# Designing a minibinder against a MaoC/PaaZ domain protein

The target is the MaoC/PaaZ C-terminal domain-containing protein from Leucobacter allii.

Target sequence: MAELLEMTGAALEPSEPFAVVQEDVDRFAAISGDAQWIHVDPARAVTGPFGGTIVHGYLLLSLLGGYWTRTLRVADAAEGLNYGLDRVRFIAPVRVGAVLEIRGVIVRAKELEAPRRGIRLHADLEIRDCAADHPCVVARTIVQYAR

Starting binder sequence: MEEVEKDLRKIFREAAKKDEFNMDTAYKAGEKIVEKFGLTSQKDKQELSDIVTKVAGQIYKEFYLNQ

All structures and outcomes here are computed, with each effect judged by scoring the modelled interface rather than by experiment.

## Trial 1: K45N, Q46E and K54A

With K45N, Q46E and K54A in helix 3, the binder ranks worse than the starting design, which remains the incumbent. Binder K45 originally hydrogen-bonds to the backbone of target T47 and G48 and lies against target P49, F50 and G51. Binder Q46 meets target R95, and binder K54 meets target H134. Asparagine may be too short to replace lysine along the target loop, but the variant cannot be placed reliably, and no single change can be blamed.

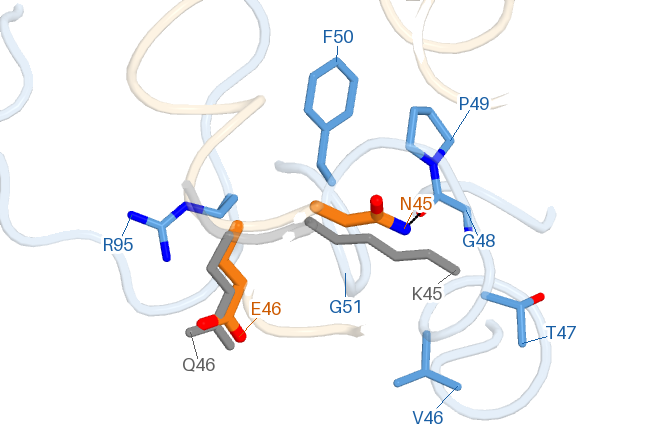
K45N and Q46E near target V46 through G51 and R95, with old side chains in gray, new ones in orange and target residues in blue. Here and below, any dashes link polar atoms that lie close in one sampled model; the description keeps to bonds found in a majority of the models.

## Trial 2: Y27N, E31D, L48V and D50N

Combining Y27N, E31D, L48V and D50N gives a design predicted to bind far worse. In the incumbent, Y27 on helix 2 rests against target I38, P49, F50 and I54. Binder E31 and, marginally, L48 touch the same patch, while binder D50 forms a salt bridge with target R95. The variant has no dependable binding geometry. Shrinking three side chains around one hydrophobic patch plausibly leaves it poorly covered.

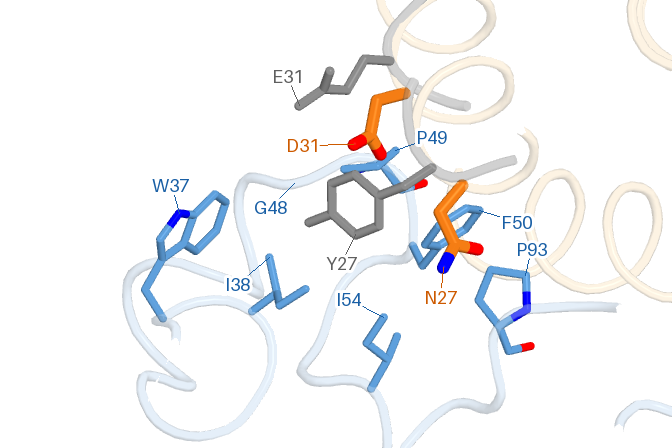
Y27N and E31D, overlaid on the earlier design's pose, near target I38, P49, F50 and I54.

## Trial 3: G57P

The single change G57P is inferior by the score. Binder G57 sits in helix 3 and only grazes target I91 and H134. Proline lacks the backbone amide hydrogen that a helix needs, so it probably distorts this binding helix, although the model is too uncertain to show its contacts.

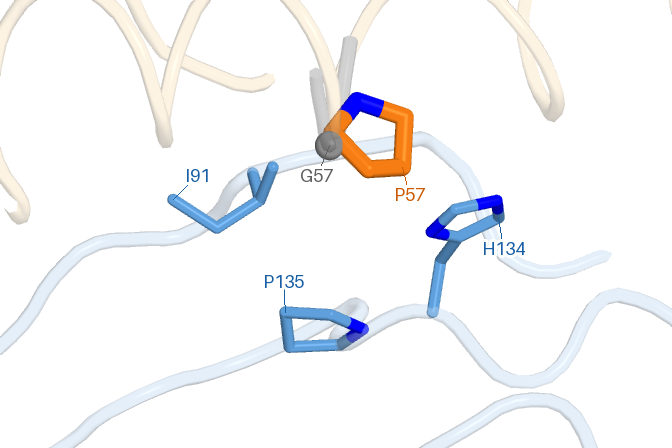
G57P beside target I91, H134 and P135.

## Trial 4: Q42M

Q42M leaves the ranking about the same and is not kept. Early in helix 3, the binder's glutamine hydrogen-bonds to the backbone of target V46, whereas methionine leans on target G51. One modest contact seems to compensate for the other.

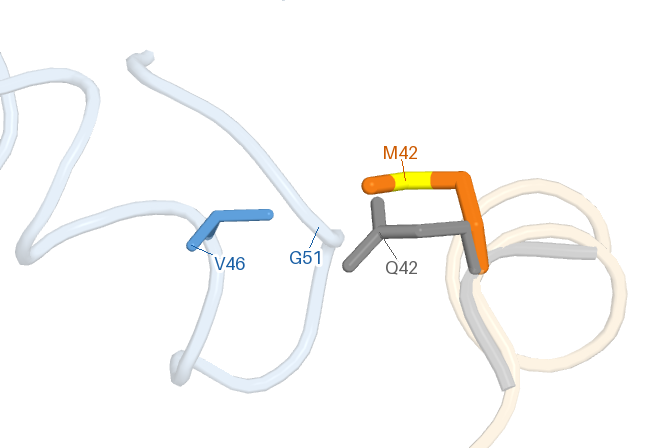
Q42M beside target V46 and G51.

## Trial 5: D50H

D50H is predicted to bind better and becomes the incumbent. The old aspartate on helix 3 pairs with target R95 but also lies near the negative charge of target D129. Histidine instead hydrogen-bonds to that D129 and touches target A131. Binder L48 settles against target F50, while binder S49 loses its hydrogen bond and packing with target R95. Turning a repulsion into a hydrogen bond apparently outweighs the lost arginine contacts.

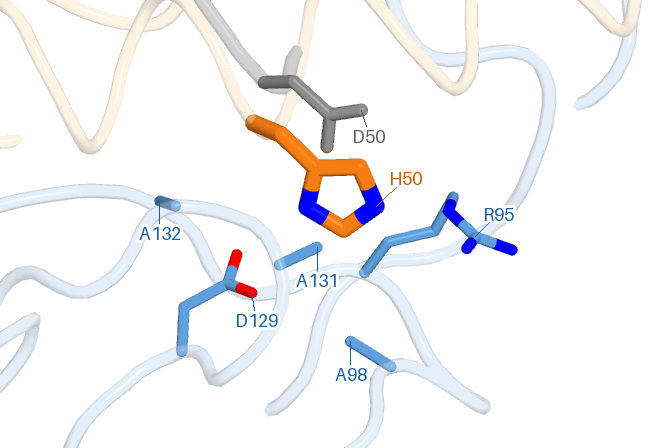
D50H among target R95, A98, D129, A131 and A132.

## Trial 6: Y27N, Q46V and Y60F

Together, Y27N, Q46V and Y60F rank far worse. In the incumbent, Y27 covers the hydrophobic patch around target F50, binder Q46 touches target R95, and binder Y60 lies on target R89, I91 and V138. No trustworthy pose emerges for the variant. Y27N now appears in two large setbacks, which makes the loss of its ring a suspect, though neither trial isolates it.

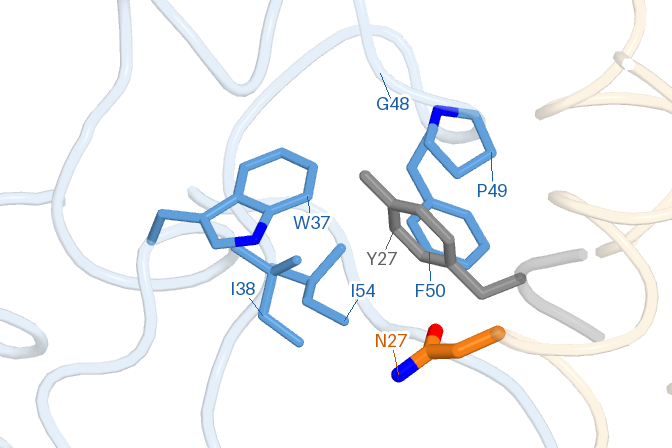
Y27N facing target W37, I38, P49, F50 and I54.

## Trial 7: Y27W

By the score, Y27W is about level with the incumbent, so tyrosine stays. Tryptophan preserves the contacts with target I38, P49, F50 and I54 and extends to target W37. Binder Q58 also picks up target H134. The patch accommodates a larger aromatic ring, but extra contact alone brings no clear benefit.

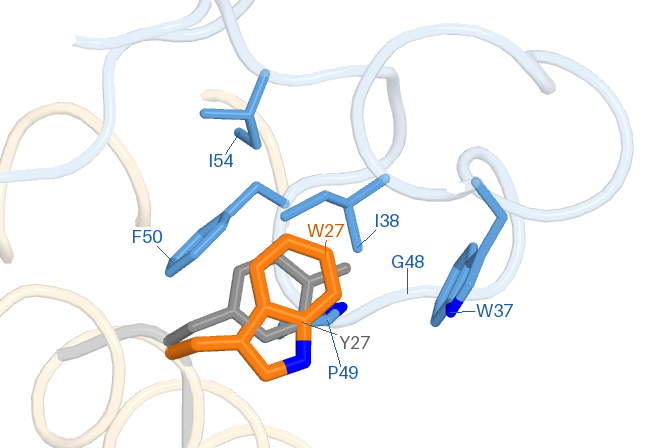
Y27W facing target W37, I38, P49, F50 and I54.

## Trial 8: E31Y

The E31Y variant is predicted to bind about as well as the incumbent and is set aside. From helix 2, glutamate touches target P49, and tyrosine adds the neighbouring G48. That such different side chains perform alike suggests a fairly tolerant position.

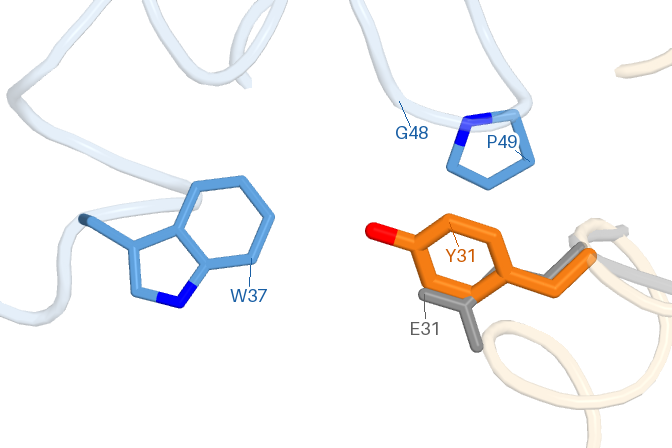
E31Y near target W37, G48 and P49.

## Trial 9: M23E, Y27W and T53V

A design carrying M23E, Y27W and T53V is expected to be a stronger binder, and all three changes go forward. Binder E23 keeps methionine's contacts with target F90, A92 and P93, and binder W27 again reaches target W37. On helix 3, valine retains threonine's contacts with target A92, A132 and H134 and adds D129 and C136. Binder F21 and Q58 gain contact with target I91 and H134, respectively.

Valine replaces threonine's hydroxyl with a methyl group, which may suit this partly nonpolar site. Since Y27W alone is neutral, the benefit probably involves the other changes or their combination.

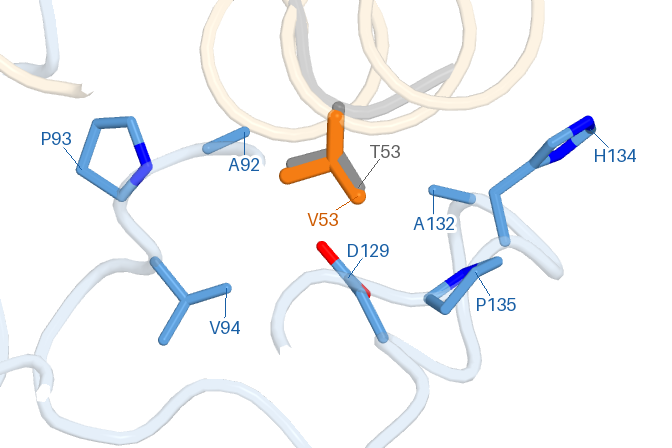
T53V among target A92, P93, D129, A132 and H134.

## Trial 10: K45L, S49N and V52Y

The helix 3 changes K45L, S49N and V52Y prove far inferior by the score. All three original residues press against target F50, and binder K45 also hydrogen-bonds to the backbone of target G48. Leucine's side chain cannot make that bond, and tyrosine may crowd the target's ring. Both explanations are tentative, since the variant's placement is unresolved.

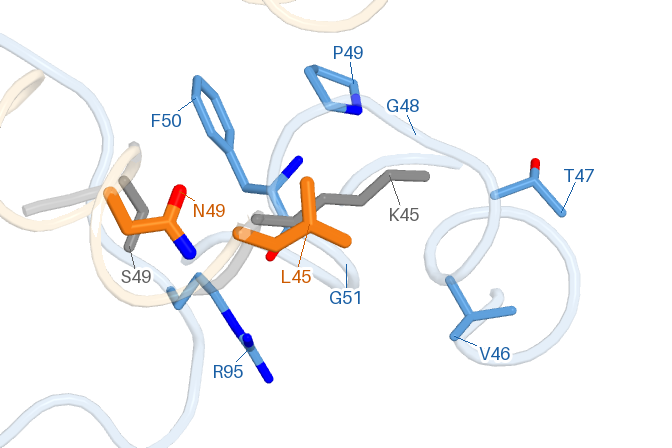
K45L and S49N, overlaid on the earlier design's pose, near target G48, P49, F50, G51 and R95.

## Trial 11: F21L

F21L ranks better and is adopted. Phenylalanine in this binder loop touches target I91, whereas leucine has no lasting contact with the target. Meanwhile, binder A26 gains contact with target A92. The smaller side chain may let helix 2 seat more comfortably, but the contacts do not clearly explain the gain.

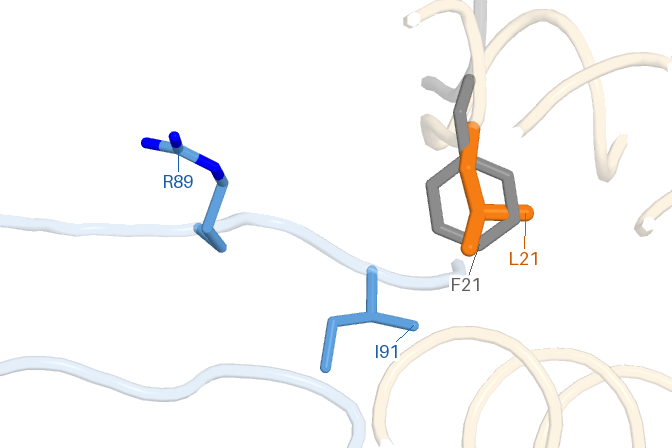
F21L near target R89 and I91.

## Trial 12: E14K, E23Q, A26G and S41T

The ranking hardly moves with E14K, E23Q, A26G and S41T, and the incumbent stands. Binder positions 14, in helix 1, and 41, in a loop, make no persistent target contact before or after. Binder Q23 touches target F90, A92 and P93 as glutamate does. Glycine gives up alanine's contact with target A92, while binder V52 gains target P93, so small effects may cancel.

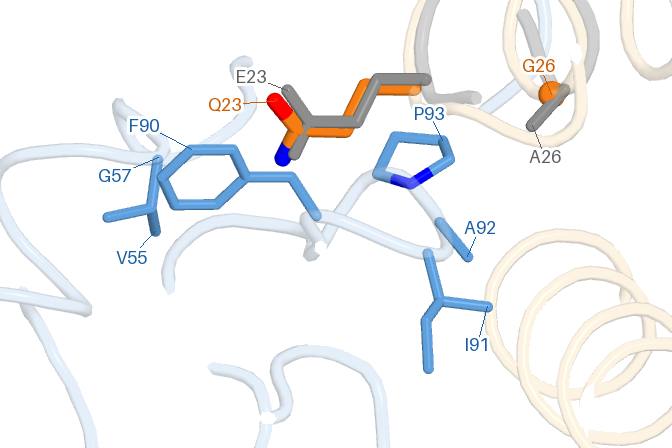
E23Q and A26G beside target F90, I91, A92 and P93.

## Trial 13: E23I, S49K and V53T

With E23I, S49K and V53T, the design is expected to be a much weaker binder. Isoleucine keeps glutamate's target partners. Binder K49 gains a salt bridge with target D129 and a hydrogen bond to the backbone of target P93, but binder H50 loses its bond to target D129. Binder T53 lacks valine's contacts with target D129 and C136, and binder A26 and Q46 part from target A92 and R95, respectively. Lysine may compete with histidine for the same carboxylate, though its effect cannot be separated from the others.

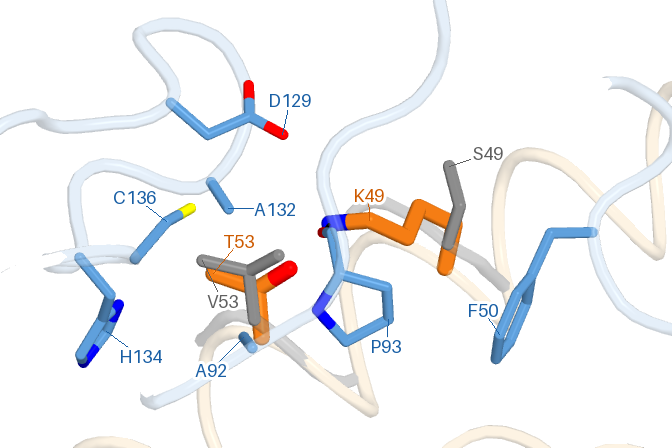
V53T and S49K among target F50, P93, D129, H134 and C136.

## Trial 14: R13E

R13E makes essentially no difference to predicted binding and is not retained. Neither side chain at this helix 1 position steadily touches the target, which probably explains why even a charge reversal is tolerated.

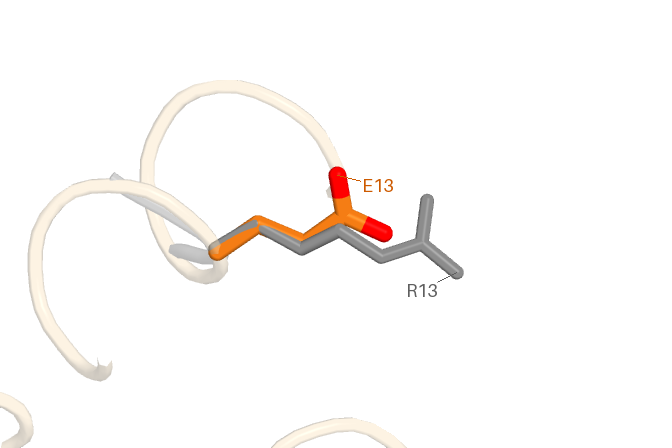
R13E, with no target residue near enough to be drawn.

## Trial 15: H50D

The reversion H50D is predicted to bind far worse. Histidine's hydrogen bond to target D129 and its contact with target A131 disappear, and two carboxylates again sit close together, this time without a salt bridge to target R95. Binder V53 also loses target H134 and C136, although binder K54 picks up the former. This isolated change supports the inference that an acid is unwelcome opposite target D129.

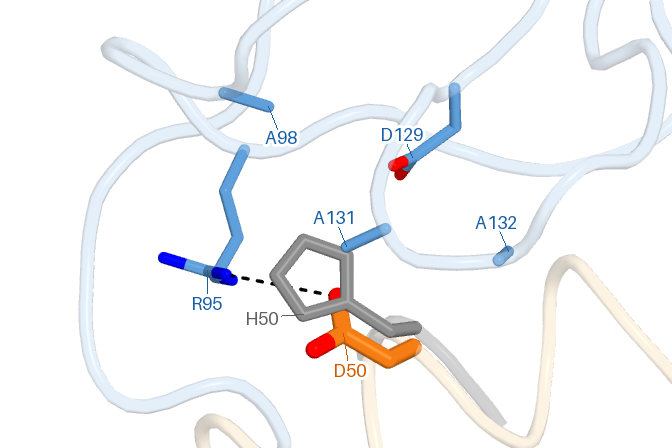
H50D among target R95, A98, D129, A131 and A132.

## Trial 16: E3G, K32E, K43A and L65K

The combination of E3G, K32E, K43A and L65K is superior by the score and becomes the incumbent. These binder positions lie in helix 1, helix 2, helix 3 and a loop, respectively. None holds a steady target contact before or after, so the contacts leave the result unexplained. An indirect effect on shape or charge distribution is possible, but no one change can take the credit.

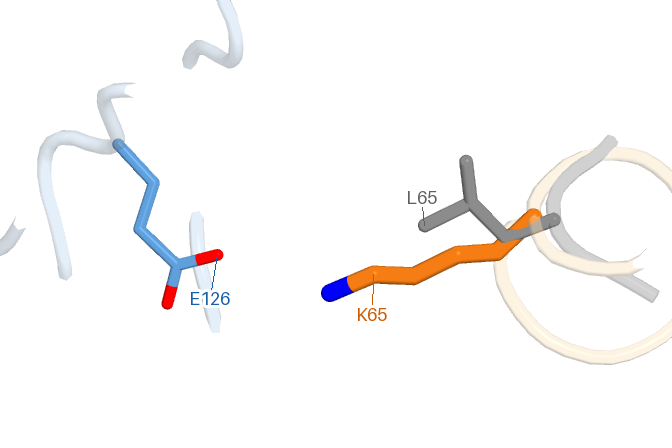
L65K with target E126.

## Trial 17: V34P

Introducing V34P makes the design rank far worse. Valine on helix 2 rests on target P49, which the new proline only brushes. Binder K45 also loses its contact with target P49, and binder L48 loses target F50. Because the losses reach helix 3, proline probably disturbs how the two helices hold the target loop.

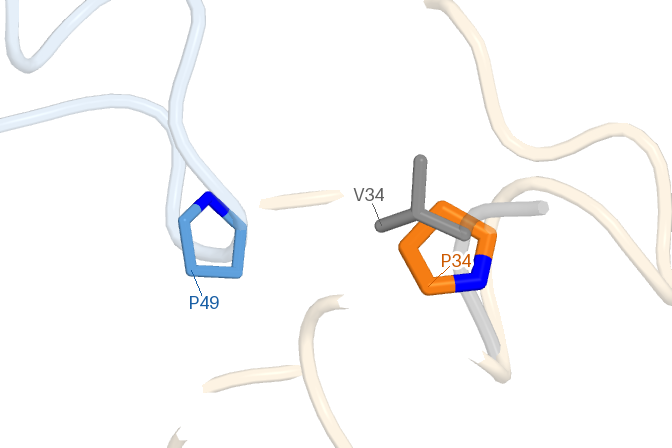
V34P beside target P49.

## Trial 18: N22P, E23N, E31N and V53L

A much weaker binder is expected from N22P, E23N, E31N and V53L. In the incumbent, loop residue N22 skims target F90 and I91, and E23 lies on target F90, A92 and P93. Binder E31 meets target P49, and binder V53 fits among target D129, A132, H134 and C136. Leucine may overfill that site, and proline may restrict the loop before helix 2, but without a reliable model of the complex the cause stays open.

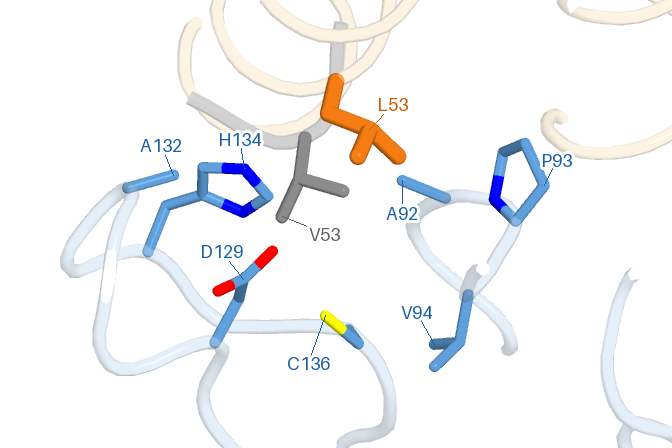
V53L among target A92, D129, A132, H134 and C136.

## Trial 19: E23Q, Q46I and H50E

E23Q, Q46I and H50E yield a design far inferior by the score. Binder Q23 adds a hydrogen bond to the backbone of target A92, and binder I46 still touches target R95. Binder E50 keeps target A131 but loses histidine's bond to target D129. Binder V53 loses target C136, and the contacts of binder A26, Q42 and K45 shift. Given the result for H50D, the returning acid is the likeliest cause, though it is not tested alone.

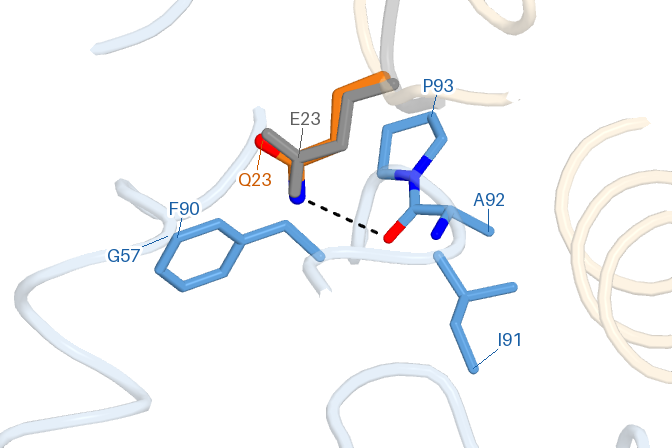
E23Q beside target G57, F90, I91, A92 and P93.

## The final design

The best design is the incumbent from trial 16, which ranks far better than the start and has a confidently predicted interface. It carries E3G, F21L, M23E, Y27W, K32E, K43A, D50H, T53V and L65K.

Final sequence: MEGVEKDLRKIFREAAKKDELNEDTAWKAGEEIVEKFGLTSQADKQELSHIVVKVAGQIYKEFYKNQ

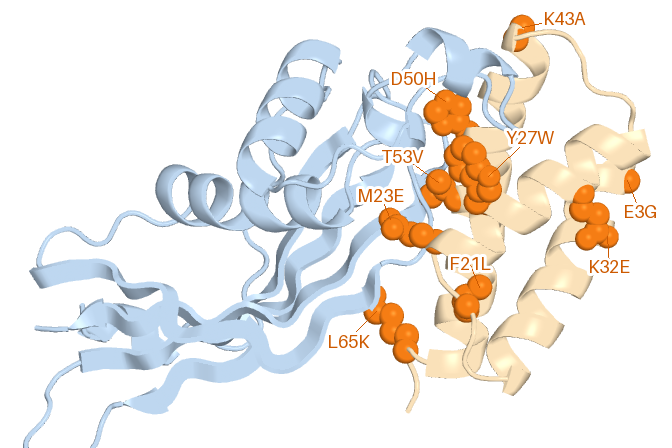
The whole final complex, with the target in pale blue, the binder in pale orange and side chains that differ from the start as orange spheres.

## What this target wants from a binder

The predictions most clearly favor histidine at binder position 50, where it hydrogen-bonds to target D129. Nearby, they appear to favor a compact, nonpolar valine at binder position 53, against target A132, H134 and C136, although that evidence comes from combined changes. At binder position 21, leucine is preferred to phenylalanine despite making less contact.

Around target P49 and F50, the favored designs keep an aromatic ring at binder position 27, with tyrosine and tryptophan about equal. Binder V34, L48, S49 and V52 complete this patch, and binder K45 bonds to the target loop's backbone. Binder position 23 covers target F90, A92 and P93 with several kinds of side chain. Binder Y60 and Y64 lie on the target strand around R89, though their individual importance is untested.

The predictions argue against an acid at binder position 50 and against proline within the binding helices. Less directly, they discourage a small polar residue at binder position 27, replacing the lysine at 45, and bulkier side chains at 49, 52 or 53. Overall, they favor a good fit around target F50 and D129 over simply adding contacts.